Point mutations in a minibinder against a bacterial AraC/XylS-type helix-turn-helix protein

Target sequence: MQAHLDTDLSLDDLAQQVGMSTYHFSRLFKQSTGESPNQYVVRLRIEAAKRLLRETDLGVLEVASSVGYNSPSHLATQFKPLTGVTPSAYRHTR

Starting binder, 64 residues: MTKERAKKFKERVKRVVKVAKGKSKERKKVVQAFIQFLYSAFKNGNSDEVLEVYADDFIEKIKN

Backbone model:
Amino acid sequence: MQAHLDTDLSLDDLAQQVGMSTYHFSRLFKQSTGESPNQYVVRLRIEAAKRLLRETDLGVLEVASSVGYNSPSHLATQFKPLTGVTPSAYRHTR
Amino acid sequence: MTKERAKKFKERVKRVVKVAKGKSKERKKVVQAFIQFLYSAFKNGNSDEVLEVYADDFIEKIKN
């Protein structure tokens, strides 16, 4: 029963869904959006997390789960390289 | 709530589909792939607010 471990979007899944090689799809996607598929998805999740941190009082655990991460630590690992700060610190500078 | 959530998702997909109107076959494939991403996020329990952020960003990026 492999399907439920692979619910995350992947580059192979995106390319397969539209009948393209991974290489061709990645270049087309970047041409269309400015970012590779993987970079784009990570940025989207972080942008959504920033919105939740600024506009709600949800705990960081709830923010992480709301954007598809399984822990605050996982969110922070993706969040800090893109924003320069932790999710908690980001909330306090809002 | 599931019924309202599905209704909001359907409307969100309609907004995304509209940006493919009149675009090349390749641009339509990018839009198609993004819709699959939204559906995956929806199934994985991403909130309506998060899904709205995702759709709004894509619509803005693909227009330019």
């Amino acid at each position: 029963m492999q399907a439920h471990l692979d619910t995350d979007l992947s580059l192979d899944d995106l390319a397969q869904q539209v009948g393209m090689s991974t290489y061709h799809f990645s270049r087309l996607f970047k041409q269309s959006t400015g970012e590779s598929p993987n970079q784009y998805v990570v940025r989207l999740r972080i942008e959504a997390a920033k919105r939740l941190l600024r506009e709600t009082d949800l705990g960081v655990l709830e923010v992480a789960s709301s954007v598809g991460y399984n822990s605050p630590s996982h969110l922070a690992t993706q969040f800090k390289p893109l924003t320069g700060v932790t999710p908690s610190a980001y909330r306090h500078t809002r | 709530m599931t019924k309202e959530r599905a209704k909001k998702f359907k409307e969100r997909v309609k907004r995304v589909v509209k940006v493919a109107k009149g675009k090349s076959k390749e641009r339509k494939k990018v839009v198609q792939a993004f819709i699959q991403f939204l559906y995956s996020a929806f199934k994985n329990g991403n909130s309506d607010e998060v899904l709205e952020v995702y759709a709004d960003d894509f619509i803005e990026k693909i227009k330019n």

The target was a bacterial HTH AraC/XylS-type domain-containing protein. Its mostly helical site included hydrophobic residues such as Leu14, Phe25, Phe29, Tyr40, Val41 and Leu44, along with the charged Arg43 and Arg51 and a stretch from Ser65 to Gly68. The binder lay against it with its second and third helices.

All structures and binding outcomes here were computed predictions, and none was measured experimentally. Each mutant was made from the running best and compared with it.

The first mutant, K29F, replaced a helix 2 lysine that touched target Val18 and Met20 and hydrogen-bonded to the Val18 backbone. The predicted effect on binding was strongly unfavorable. Phenylalanine kept only the Met20 contact, suggesting that a rigid ring was a poor substitute for a flexible chain with a charged tip.

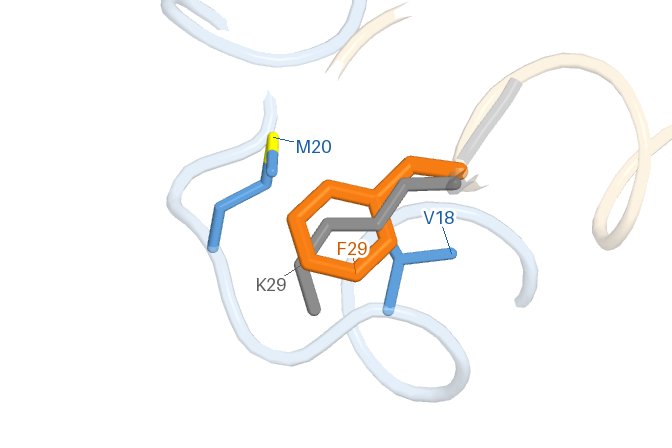
K29F beside target Val18 and Met20, with the old side chain gray, the new one orange and target residues blue. Throughout, dashed lines are the polar contacts of just the one model drawn; a bond that most other predictions lack is treated as absent in the text.

V50T changed a helix 3 valine that sat against target Ala48, Leu52, Ser66 and Val67. Carrying it, the binder was predicted to bind about like the running best, so valine stayed. Threonine kept Ala48 and Val67, lost Leu52 and hydrogen-bonded to the Ser66 backbone. The new bond may have just offset the cost of burying a hydroxyl.

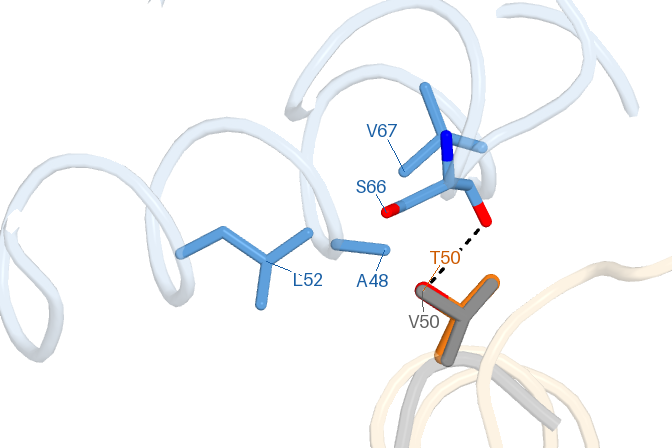
V50T with target Ala48, Leu52, Ser66 and Val67.

F58Y added a hydroxyl to binder Phe58, which rested on target Thr33 and Tyr40 and made a backbone hydrogen bond to the latter. Binding was predicted to strengthen, and this became the running best. Tyrosine kept those contacts, so they did not explain the gain. Elsewhere, binder Val30 picked up target Met20 and Phe25, and binder Glu49 settled against target Arg51, perhaps reflecting better overall seating. Binder Lys29 lost its hydrogen bond, which was evidently dispensable.

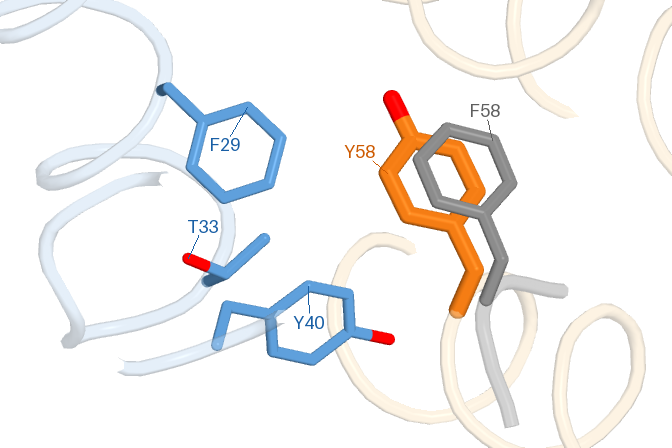
F58Y with target Phe29, Thr33 and Tyr40.

F37I altered a helix 2 phenylalanine that now touched target Leu11 and Val41. The modelled interface was about as good as that of the running best, and the mutation was not kept. Isoleucine contacted Leu14 and Val41, so a branched hydrophobic side chain could apparently stand in for the ring.

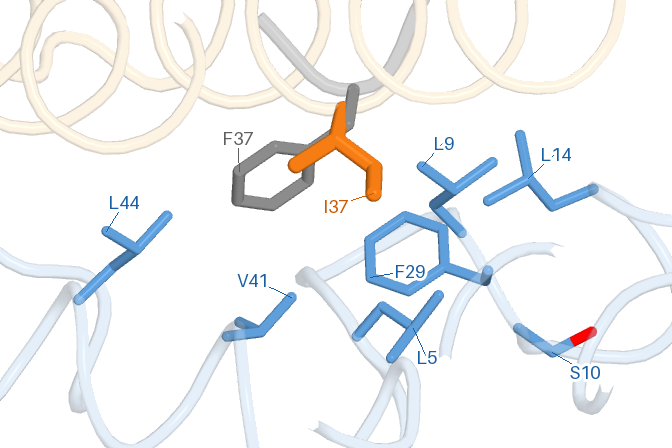
F37I among target residues including Leu9, Leu14, Val41 and Leu44.

A33P put proline into helix 2, where alanine lay against target Leu14 and Phe25. The prediction was very unfavorable. Proline kept both neighbors and added target Ala15, but binder Lys29, Val30 and Val50 each lost a contact. Proline lacks the backbone NH that a helix uses for hydrogen bonding, so it probably distorted this one.

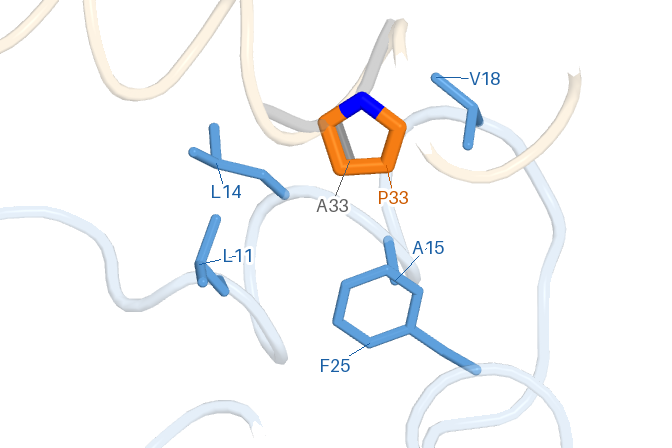
A33P with target Leu14, Ala15, Val18 and Phe25.

E49T removed a helix 3 glutamate that formed a salt bridge with target Arg51 and also sat near target Glu55. With threonine, the binder was expected to bind better, and the mutation was carried forward. Thr49 leaned on target Arg51 and Leu52, while binder Val50 gained target Ser66 and binder Tyr54 gained target Ala48. Less repulsion from Glu55, together with the added packing, plausibly outweighed the lost salt bridge.

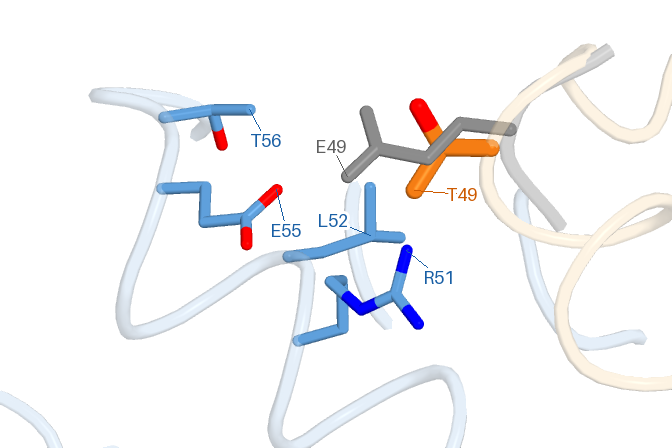
E49T with target Arg51, Leu52, Glu55 and Thr56.

V50A shortened the binder valine that contacted target Ala48, Leu52, Ser66 and Val67. The model indicated stronger binding, making this the new running best. Alanine only grazed Ala48, Ser66 and Val67, but Asn46 in the binder's loop now met Ser66 and Val67 and hydrogen-bonded to the backbone of target Gly68. A smaller side chain may have let the loop settle closer, which would also fit the lack of benefit from valine-sized threonine.

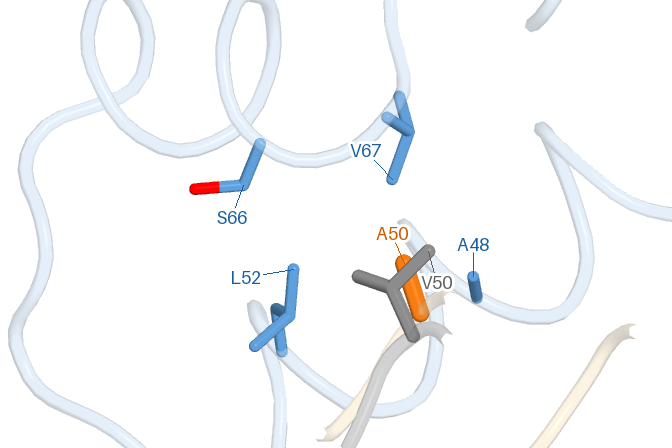
V50A with target Ala48, Leu52, Ser66 and Val67.

K29W replaced binder Lys29, by now touching only target Met20. The predicted interface was far worse than that of the running best. Tryptophan still reached Met20, but binder Glu26 lost its hold on target His24, and binder Arg27 lost its hydrogen bond to target Gln31. As with phenylalanine, aromatic bulk or the missing charge seemed to suit this spot badly.

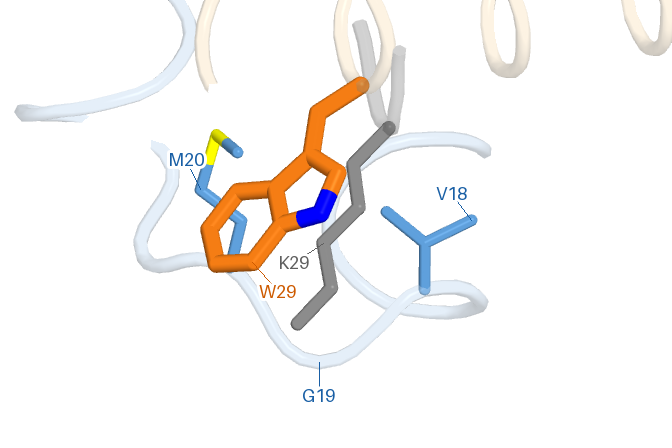
K29W with target Val18, Gly19 and Met20.

Y54F took the hydroxyl off binder Tyr54, which lay against target Leu44 and Arg45 and hydrogen-bonded to the backbone of target Val67. There was essentially no predicted effect, and tyrosine stayed. Phenylalanine kept Leu44 and Arg45 without the bond, implying that the ring did most of the work.

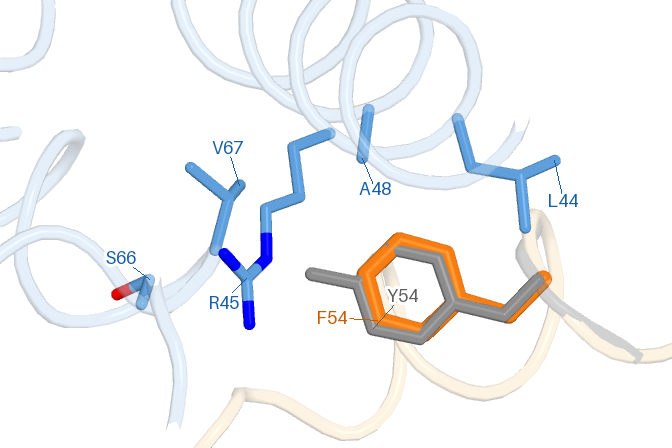
Y54F with target Leu44, Arg45 and Val67.

F34D swapped aspartate for a helix 2 phenylalanine in contact with target Tyr40 and Leu44. This binder was predicted to bind far worse than the running best. It could not be placed reliably on the target, leaving no new contacts to interpret. Losing the ring and pushing a charge into a hydrophobic patch were both likely costs.

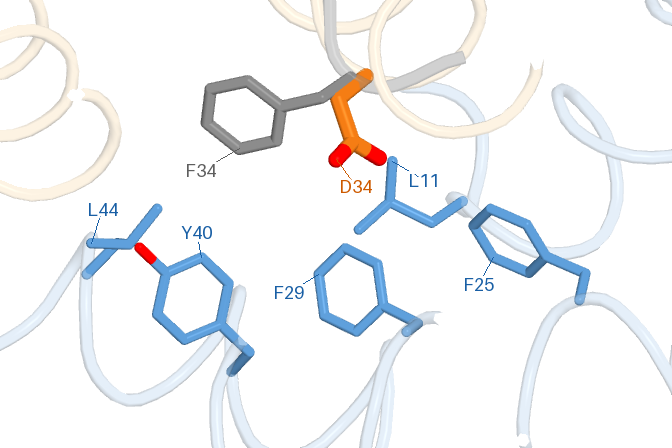
F34D overlaid on the earlier design's pose, with target Phe29, Tyr40 and Leu44.

N44L changed a helix 2 asparagine that touched target Thr7 and hydrogen-bonded to its backbone. Binding was expected to persist roughly unchanged, and the running best stood. Leucine found no stable partner on the target, so the asparagine's contacts probably contributed little.

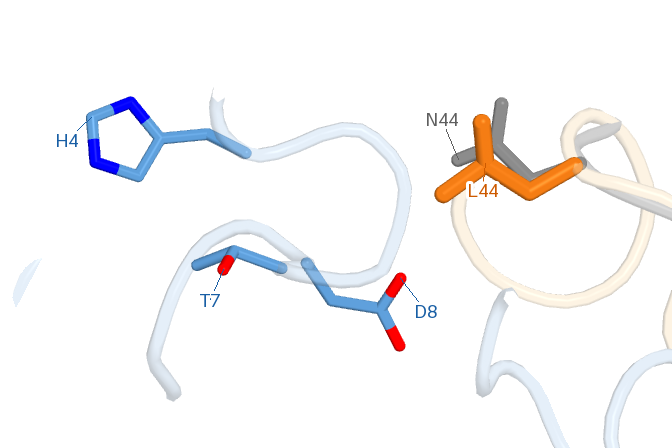
N44L with target His4, Thr7 and Asp8.

F37R put arginine where binder Phe37 met target Leu11 and Val41. The computed interface was much poorer than that of the running best, and no dependable binding arrangement emerged. Since isoleucine had been tolerated, the likely problem was placing a long, charged side chain among nonpolar residues, where it would have to shed its water.

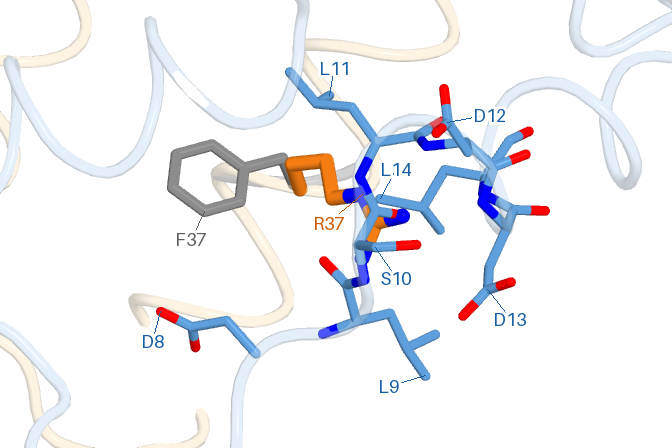
F37R overlaid on the earlier design's pose, with target Leu9, Leu11 and Leu14.

Y54V substituted valine for the binder tyrosine spanning target Leu44, Arg45 and the Val67 backbone. The predicted effect was strongly unfavorable. Valine reached only Leu44, and binder Phe34 lost its own contact with that residue. Taken with Y54F, this suggested that the position needed the reach of a ring as well as hydrophobicity.

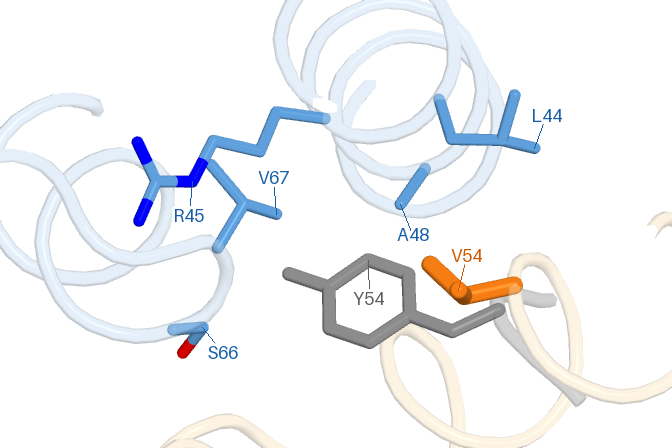
Y54V with target Leu44, Arg45 and Val67.

V53L lengthened a helix 3 valine lying against target Glu47, Ala48 and Arg51. Carrying it, the binder was modelled as binding much like the running best, which stayed in place. Leucine kept Glu47 and Ala48 but lost Arg51, so the exact shape here seemed to matter little.

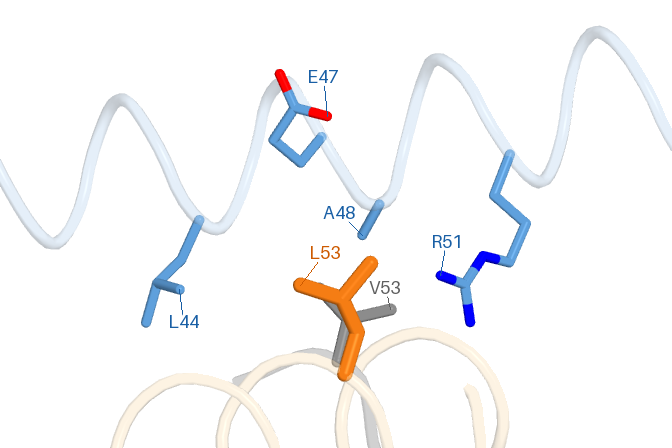
V53L with target Leu44, Glu47, Ala48 and Arg51.

N44Y returned to the binder asparagine bonded to the backbone of target Thr7. Predicted binding held about steady, and the mutation was not adopted. Tyrosine touched target Leu5 instead, while binder Gln36 shifted from target Leu14 to Gln17. Together with N44L, this pointed to a permissive position.

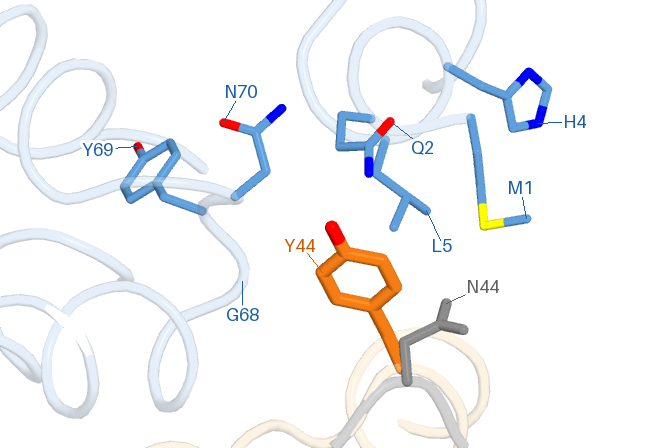
N44Y among target residues including His4, Leu5 and Tyr69.

R27K exchanged a helix 2 arginine, hydrogen-bonded to target Gln31, for lysine. The predicted interface was about equal to that of the running best, so arginine remained. Lysine made no lasting target contact. Either the bond was worth little, or new contacts from binder Asn44 to target Asp8 and binder Lys61 to target Tyr40 made up for it.

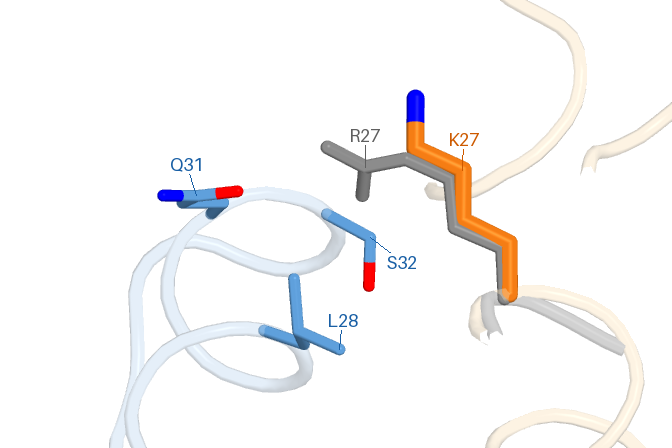
R27K with target Leu28, Gln31 and Ser32.

S47E changed a binder loop serine whose backbone hydrogen-bonded to the backbone of target Ser66. The prediction was highly unfavorable, with the binder's position on the target left uncertain. A backbone bond does not by itself explain a side-chain preference, but the larger, charged glutamate may have disturbed the loop's shape or its close approach.

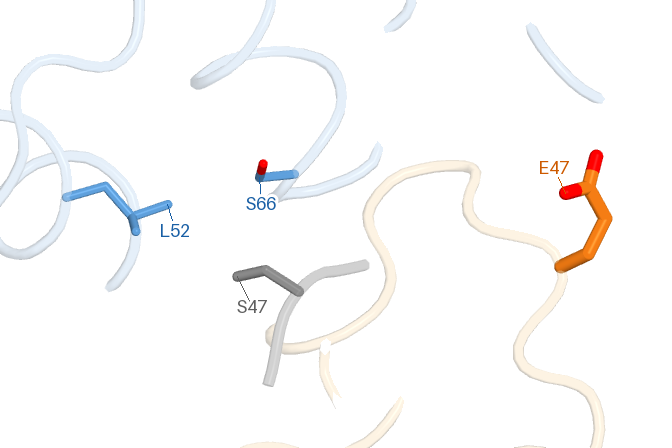
S47E overlaid on the earlier design's pose, with target Leu52 and Ser66.

The best design overall carried E49T/V50A/F58Y. It was predicted to bind far better than the start, and its interface was modelled with confidence.

Final sequence: MTKERAKKFKERVKRVVKVAKGKSKERKKVVQAFIQFLYSAFKNGNSDTALEVYADDYIEKIKN

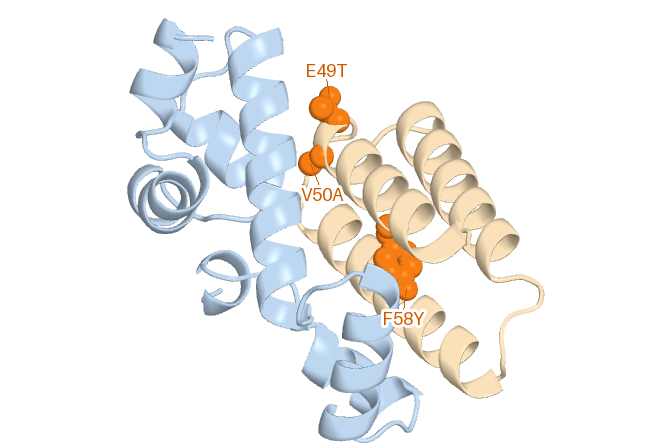
The whole final complex, with the target pale blue, the binder pale orange and the E49T/V50A/F58Y side chains as orange spheres.

For this target, the predictions favored a hydrophobic face spread over two binder helices. They favored phenylalanine at 34 against target Tyr40 and Leu44, a nonpolar residue such as phenylalanine or isoleucine at 37 against target Val41, and an aromatic ring at 54 over target Leu44 and Arg45. Tyrosine was preferred to phenylalanine at 58, and helix-friendly alanine suited 33. Binder Val30 in the hydrophobic patch and Asp57, salt-bridged to target Arg43, also belonged to the interface, though neither was varied.

Near target Leu52, Glu55 and Ser66, the predictions favored small, uncharged binder residues: serine at 47, threonine at 49 and alanine at 50, with the loop hydrogen-bonding to the target backbone. Binder positions 27, 44 and 53 accepted the substitutions tried without benefit. The changes to avoid, on these predictions, were aromatics in place of Lys29, proline at 33, charges like aspartate at 34 or arginine at 37, a short side chain at 54, and glutamate at 47.